User: The target is a bacterial DUF433 domain-containing protein.

Target sequence: MINLSTVAHRDPEILSGAVVFIGTRVPVNSLFDYLEAGESLEEFLRQFPSVQRQQVIEVLEAARESVTTDALAA

Starting nanobody, numbered sequentially along the chain: EVQLVESGGGVVQPGGSLRLSCAASGFILGLILMAWYRQAAGIERELIASIDLVGTITYVDSVKGRFTISRDNSENTMYLQMNSLRAEDTGLYYCARLNPDTEEPEYWGQGTLVTVSS

Co-folded model of the target and the binder:
């Protein structure tokens, strides 16, 4: 089980409570927007240098587990 | 390489309208914190409108209701529709790409001049 509370959180003072990478004002959704636009993970990290690669990897691993385990089991 | 190019400035009478464009290259404009600034003679650049990373648009009070910021992702371009222009709107208009954590400008265009006079 990936625990996202160490890499992402909501803060009502940040972007109206959007889920952001901890230590940044960058939404987790921005990662997915980049990937869905056909851009690489490396390009995302270059554009948002306050986000650490490990934070991105943990978000991606949680999404992978959700799709391959939790979503289909439901 | 990040580049921003403004266009659409010109001379217009009070009450008139102009539409400014900010064409971006080197990044996807729709996925970045973007803003419009203006600079009147003898004054520092001032923020007038912005679009944040969750799509929230903010205007300063002096332009609210008269100016509209928008984007066209297919053209990688941001716009500023300026209506009901006044003499105090005269100045250089800049688009800017802002750092999302500090909200300070990191990249500027060259500016486009707007002159409101009869």
């Amino acid at each position: 089980m990936i625990n996202l509370s160490t890499v992402a959180h909501r803060d009502p003072e940040i972007l109206s409570g959007a889920v952001v990478f901890i230590g940044t004002r960058v939404p987790v959704n921005s990662l997915f927007d980049y990937l869905e636009a056909g851009e690489s993970l490396e390009e995302f990290l270059r554009q948002f240098p306050s986000v650490q690669r490990q934070q991105v990897i943990e978000v991606l691993e949680a999404a992978r587990e959700s799709v391959t385990t939790d979503a289909l089991a439901a | 390489e990040v580049q921003l190019v403004e266009s659409g400035g010109g001379v217009v009478q009070p009450g008139g309208s102009l539409r400014l464009s900010c064409a971006a290259s080197g990044f996807i404009l729709g996925l970045i914190l973007m803003a419009w600034y203006r600079q009147a003679a003898g004054i520092e650049r001032e923020l007038i409108a912005s679009i944040d990373l969750v799509g929230t648009i903010t205007y300063v009070d002096s332009v609210k209701g008269r100016f509209t910021i928008s984007r066209d992702n297919s053209e990688n371009t941001m716009y500023l529709q300026m209506n009901s222009l006044r003499a105090e709107d005269t100045g250089l208009y800049y688009c800017a790409r802002l750092n999302p954590d500090t909200e300070e400008p990191e990249y500027w265009g060259q500016g486009t001049l707007v002159t409101v006079s009869s």

Expert: All structures and binding outcomes here are computed predictions, not laboratory measurements.

User: The first mutant combines Ile28Tyr and Ile32Val in CDR1 with Val54Ala in CDR2. The original residues touch target Glu39, Phe48 and Leu15, respectively. How does it fare?

Expert: It ranks far worse than the starting design, which remains the parent. The mutant cannot be placed reliably on the target, and no single substitution can be blamed.

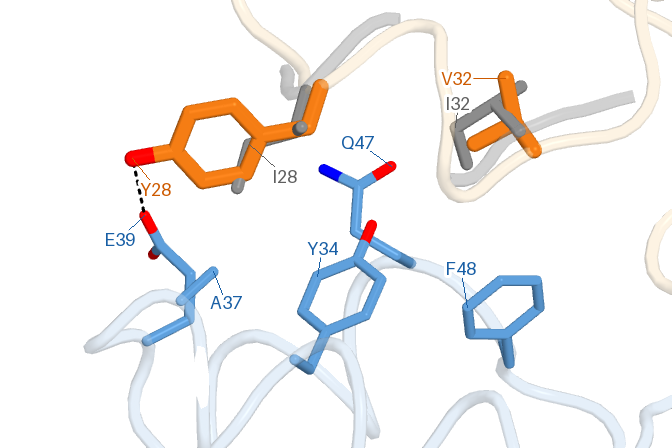
Ile28Tyr and Ile32Val near target Glu39 and Phe48, with old side chains gray, new ones orange and target residues blue. Here and below, any dashes link polar atoms that lie close in one sampled model; a bond that most other predictions lack is treated as absent in the text.

User: What about Phe27Ile, Leu31Ile and Asp101Tyr? Phe27 grazes target Gln47, and Leu31 rests against target Asp33 and Tyr34. In CDR3, Asp101 touches target Thr24 and hydrogen-bonds to Ser50 and the Arg25 backbone.

Expert: This ranks far worse, with no dependable binding geometry. A bulky tyrosine probably cannot reproduce aspartate's hydrogen bonds, though the other substitutions may contribute.

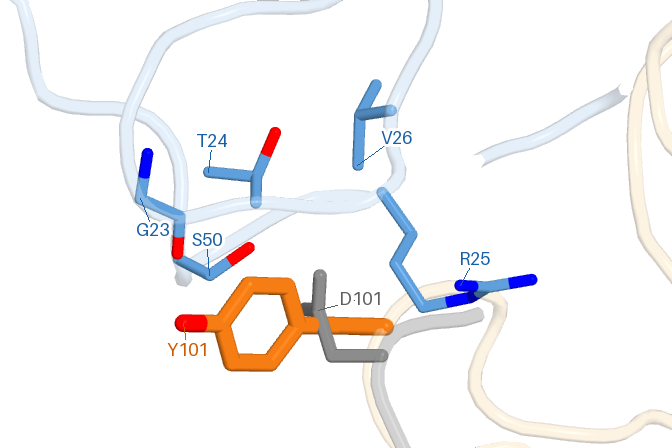
Asp101Tyr overlaid on the parent's pose, near target Thr24, Arg25 and Ser50.

User: And Asp101Glu alone, at that same site beside target Thr24, Arg25 and Ser50?

Expert: The mutant ranks worse. Glutamate keeps the hydrogen bonds, but neighboring binder Pro100 loses contact with target Val26. Since the charge is unchanged, the extra length may be nudging the loop out of position.

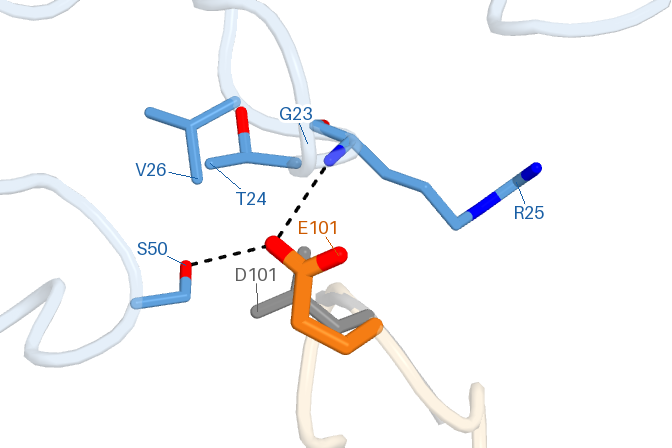
Asp101Glu beside target Thr24, Arg25, Val26 and Ser50.

User: What does Leu31Trp do, where leucine lies against target Asp33 and Tyr34?

Expert: It ranks about the same, so the parent keeps leucine. Tryptophan holds those contacts and also reaches target Ala37. There seems to be room for a large ring, though filling it this way brings no clear gain.

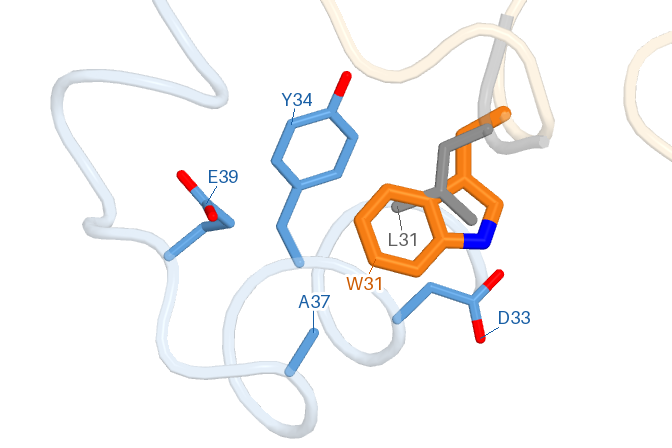
Leu31Trp with target Asp33, Tyr34 and Ala37.

User: Next come Phe27Tyr, Ile32Arg and Leu53Tyr. Phe27 brushes target Gln47, Ile32 meets target Phe48, and Leu53 in CDR2 sits against target Pro27 and Phe48.

Expert: Together they rank far worse, and the modelled placement is uncertain. Putting a charge and a larger ring around target Phe48 may disrupt hydrophobic packing there.

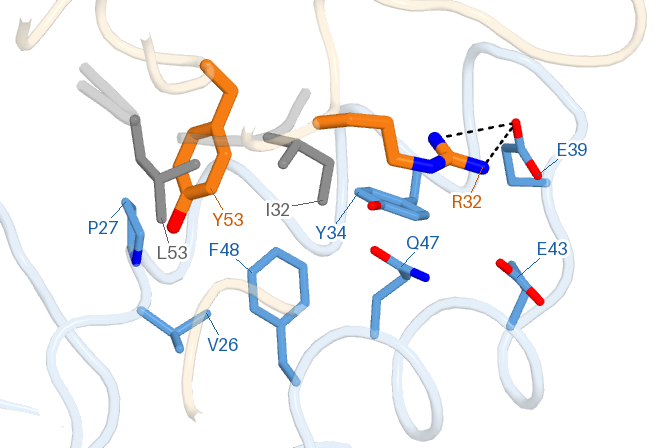
Leu53Tyr and Ile32Arg near target Pro27, Gln47 and Phe48.

User: How about Ile32Lys, Leu33Tyr and Glu103Asp? Ile32 touches target Phe48, Leu33 has no consistent target contact, and Glu103 in CDR3 forms a salt bridge with target Arg25.

Expert: This mutant ranks better and becomes the parent. Lys32 lies along target Gln47 and Phe48 and hydrogen-bonds to Gln47, including its backbone. Tyr33 makes no lasting contact, and Asp103 only skims target Arg25. Binder Val54 gains target Pro27, while binder Arg97 loses its hydrogen bond to target Gln47 and binder Pro100 leaves target Val26. Lysine's hydrocarbon stem and polar tip plausibly suit this mixed surface, but its contribution is not isolated.

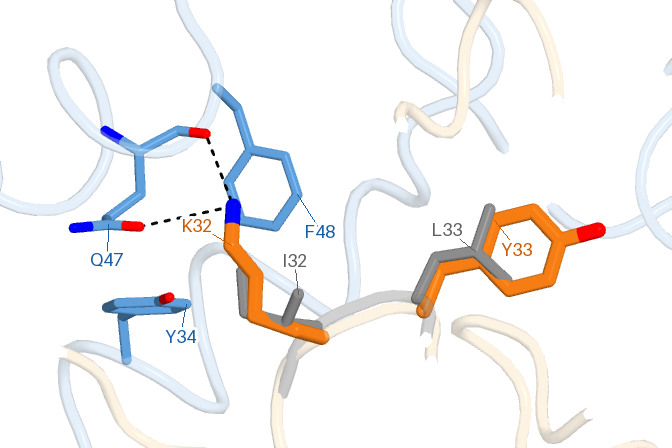
Ile32Lys and Leu33Tyr with target Tyr34, Gln47 and Phe48.

User: What follows from Val54Leu, Thr58Asn and Pro100Val? Val54 touches target Leu15 and Pro27, and Thr58 has no regular partner. Pro100 meets target Phe48, and its backbone hydrogen-bonds to target Arg25.

Expert: The result ranks far worse. Leu54 loses target Leu15, and Asn58 remains unengaged. Val100 keeps the backbone bond but trades target Phe48 for Arg25 and Val26. The lost hydrophobic contacts may outweigh a new salt bridge from binder Asp103 to target Arg25.

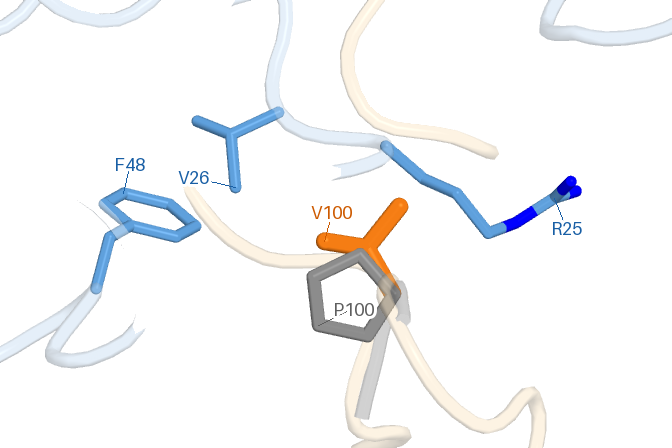
Pro100Val among target Arg25, Val26 and Phe48.

User: And Pro105Ala, at a CDR3 position without sustained target contact?

Expert: The ranking is essentially unchanged, and the parent stays. Alanine does not engage the target either, which suggests this proline ring matters little to the interface.

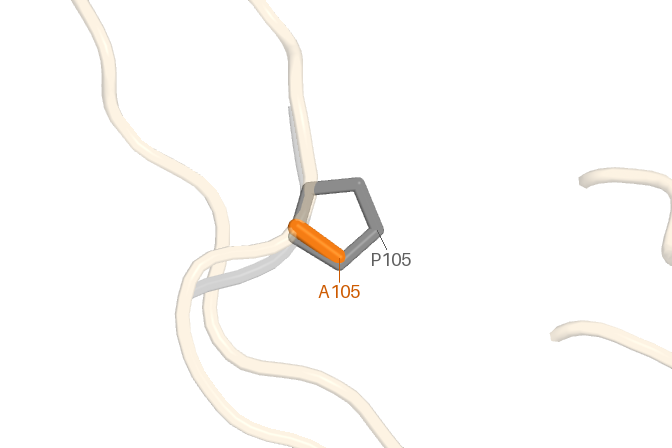
Pro105Ala, with no target residue close enough to draw.

User: What about Pro100Asn alone, replacing the proline that meets target Phe48 and Arg25?

Expert: It ranks far worse. Asparagine keeps both interactions, and binder Lys32 merely loses its packing against target Gln47, so the contacts explain little. Proline's rigidity may help hold CDR3 in shape.

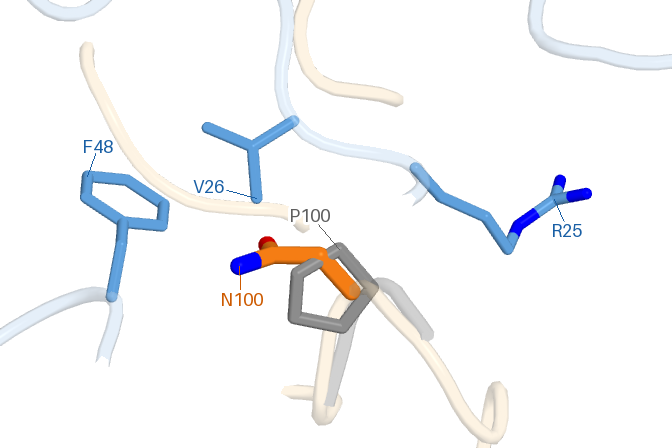
Pro100Asn beside target Arg25, Val26 and Phe48.

User: Binder Val54 rests against target Leu15 and Pro27. How does Val54Arg compare?

Expert: That mutant ranks far worse. Arginine touches target Leu15 and Ala18 but loses Pro27, while binder Asp103 gains a salt bridge to target Arg25. A long, charged side chain probably suits this nonpolar patch less than compact valine does.

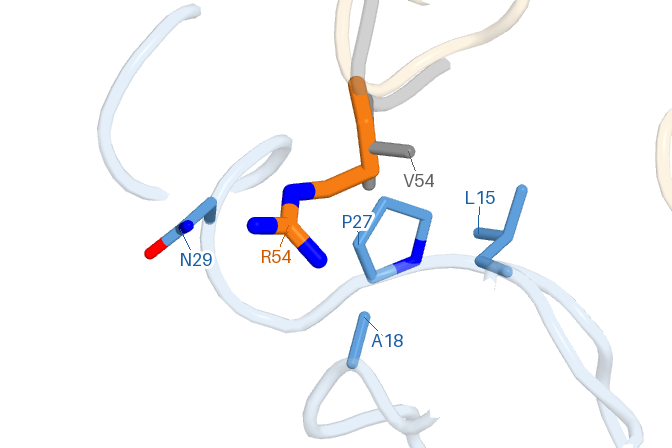
Val54Arg with target Leu15, Ala18 and Pro27.

User: Consider Leu31Ile, Arg97Pro and Pro100Ala. Leu31 contacts target Asp33 and Tyr34, Arg97 in CDR3 grazes target Gln47, and Pro100 meets target Arg25 and Phe48.

Expert: The combination ranks worse. Ile31 keeps leucine's partners, Pro97 has none, and Ala100 retains the backbone bond but loses target Phe48. Binder Lys32 loses its packing and its bond to the target Gln47 backbone, although binder Asp103 pairs with target Arg25. Moving a proline may reshape CDR3 and loosen the fit around target Phe48.

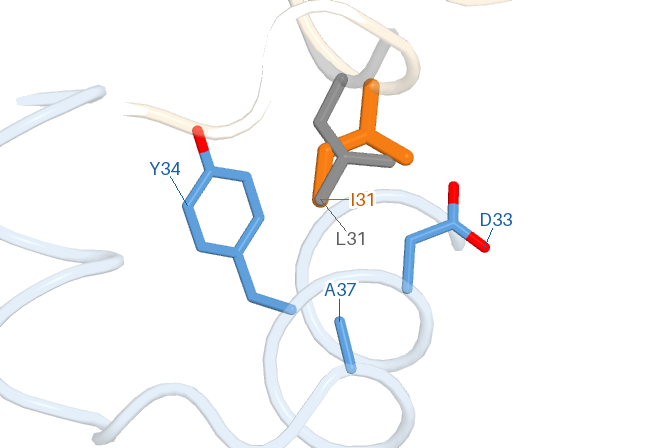
Leu31Ile near target Asp33, Tyr34 and Ala37.

User: What happens with Gly30Arg, Leu53Ile and Val54Arg? Gly30 in CDR1 has no stable contact, Leu53 touches target Pro27 and Phe48, and Val54 touches target Leu15 and Pro27.

Expert: They rank far worse, giving no trustworthy docking. Val54Arg is damaging by itself and could account for this, leaving the effects of the other two unclear.

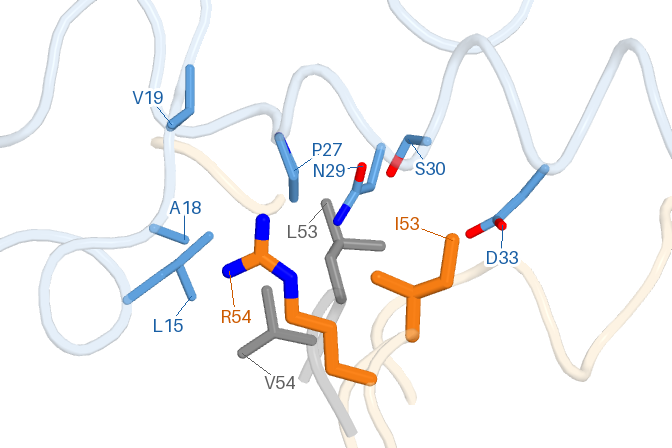
Leu53Ile and Val54Arg overlaid on the parent's pose, near target Leu15, Ala18 and Pro27.

User: And Leu53Lys alone, where leucine meets target Pro27 and Phe48?

Expert: Lysine ranks far worse, and the complex cannot be modelled with confidence. Burying a charge against those nonpolar rings is likely costly.

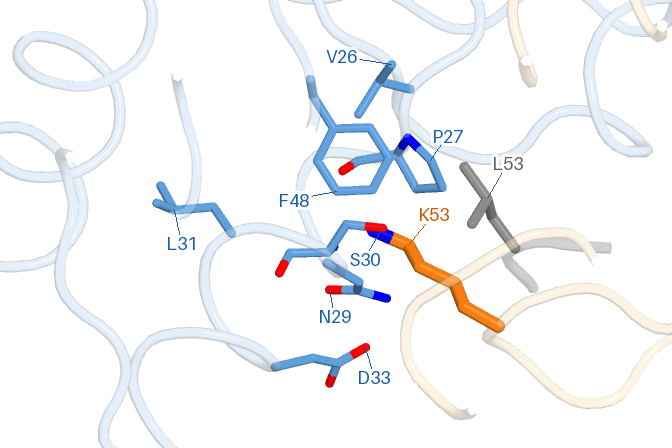
Leu53Lys overlaid on the parent's pose, near target Pro27, Ser30 and Phe48.

User: How do Leu31Phe, Leu53Phe and Thr58Lys do? Leu31 lies against target Asp33 and Tyr34, Leu53 against target Pro27 and Phe48, and Thr58 has no consistent partner.

Expert: This set ranks far worse and has no reliable placement. Phenylalanine at binder position 53 may be too bulky despite being hydrophobic, though the three effects cannot be separated here.

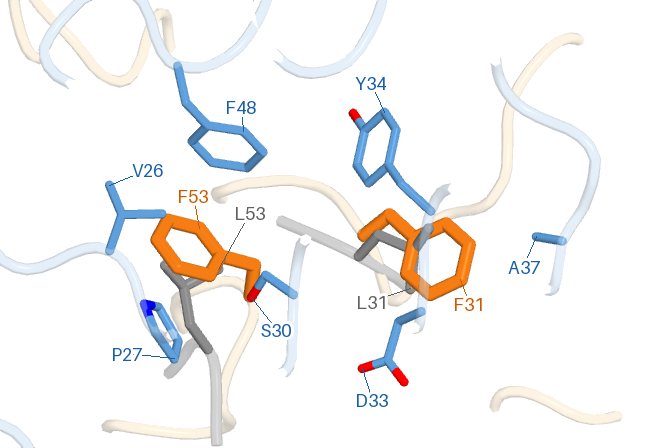
Leu31Phe and Leu53Phe with target Pro27, Asp33, Tyr34 and Phe48.

User: What about Leu31Phe by itself, at the contact with target Asp33 and Tyr34?

Expert: It ranks better and is carried forward. Phenylalanine keeps both contacts and adds Ala37 on the same target helix. Tryptophan also reaches that residue without a gain, so the smaller ring's fit probably matters more than reach. This also points to Leu53Phe, Thr58Lys or both as the previous mutant's problem.

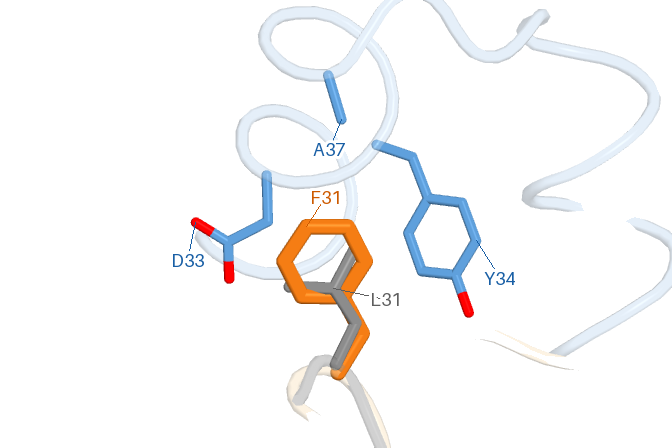
Leu31Phe beside target Asp33, Tyr34 and Ala37.

User: Now take Gly30Arg, Lys32His and Gly55Ser. Neither glycine holds a target contact, while Lys32 hydrogen-bonds to target Gln47 and lies against it and Phe48.

Expert: The mutant ranks better, so all three enter the parent. His32 stays against target Gln47 and Phe48 but hydrogen-bonds to target Tyr34. Target Gln47 now bonds to binder Arg97 and the binder Gly26 backbone, while binder Val54 loses target Pro27. Histidine's polar ring may suit these aromatic neighbors, although Arg30 and Ser55, which make no persistent contact, could help by shaping their loops.

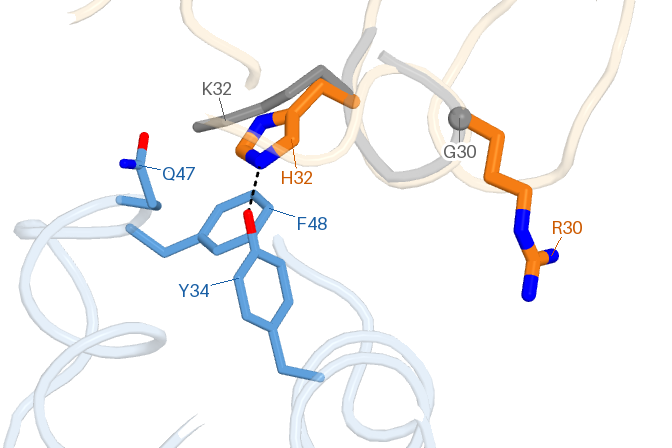
Lys32His and Gly30Arg with target Tyr34, Gln47 and Phe48.

User: What of Asp52Ile, Leu53Ile and Asp103Gly? Asp52 in CDR2 touches target Leu15, Leu53 meets target Pro27 and Phe48, and Asp103 brushes target Arg25.

Expert: These rank far worse. Ile52 and Gly103 are disengaged, and Ile53 shifts to target Leu15, which binder Val54 loses. Binder Pro100 gains target Val26 but loses its backbone bond to target Arg25. Isoleucine branches close to the backbone, which may push CDR2 out of alignment.

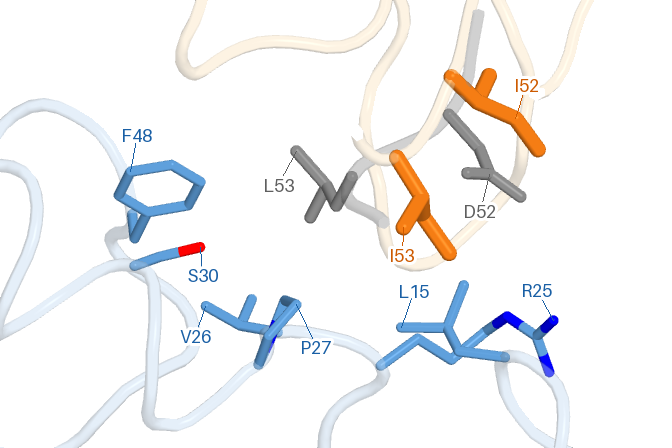
Leu53Ile and Asp52Ile near target Leu15, Pro27 and Phe48.

User: And Asp52Gly, Leu53Ile and Val54Tyr? Asp52 and Val54 both touch target Leu15, while Leu53 spans target Pro27 and Phe48.

Expert: This ranks far worse, leaving the parent in place. Ile53 and Tyr54 both settle against target Pro27, and none of the three reaches target Leu15 or Phe48. Binder His32 loses its packing against target Gln47, while binder Pro100 gains target Val26. The original CDR2 shapes seem to cover this nonpolar surface better.

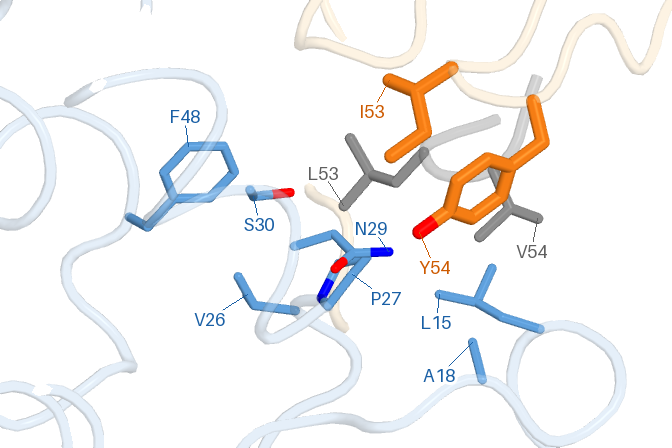
Leu53Ile and Val54Tyr with target Leu15, Pro27 and Phe48.

User: Which design is best overall?

Expert: The current parent, carrying Gly30Arg, Leu31Phe, Ile32His, Leu33Tyr, Gly55Ser and Glu103Asp, ranks far better than the start and has a confidently predicted interface.

Its sequence is: EVQLVESGGGVVQPGGSLRLSCAASGFILRFHYMAWYRQAAGIERELIASIDLVSTITYVDSVKGRFTISRDNSENTMYLQMNSLRAEDTGLYYCARLNPDTDEPEYWGQGTLVTVSS

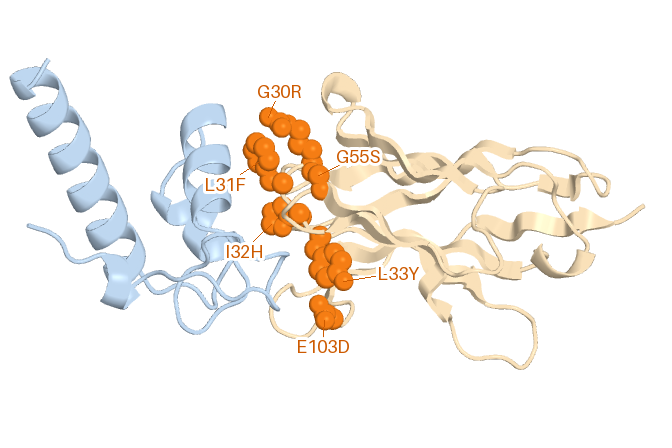
The whole final complex, with the target pale blue, the binder pale orange and side chains that differ from the start as orange spheres.

User: What does this target want from a binder?

Expert: In CDR1, the predictions favor phenylalanine at position 31 against target Asp33, Tyr34 and Ala37. At position 32, the improved designs have a side chain that can hydrogen-bond while lying against target Gln47 and Phe48. Binder Ile28 meets target Glu39, and binder Gly26 and Arg97 bond to target Gln47.

In CDR2, they favor keeping Asp52 and compact Val54 against target Leu15, with hydrophobic Leu53 against target Pro27 and Phe48. In CDR3, they favor rigid Pro100 beside target Phe48, and short, acidic Asp101 bonding to target Ser50 and the Arg25 backbone.

They argue against long, positive side chains at binder positions 53 and 54, replacing Pro100, or lengthening Asp101. Aromatic rings at 53 or 54 and isoleucine at 53 also fare poorly, though these appear only in combinations. A salt bridge from binder position 103 to target Arg25 seems dispensable, and it does not rescue mutants that disturb the hydrophobic contacts.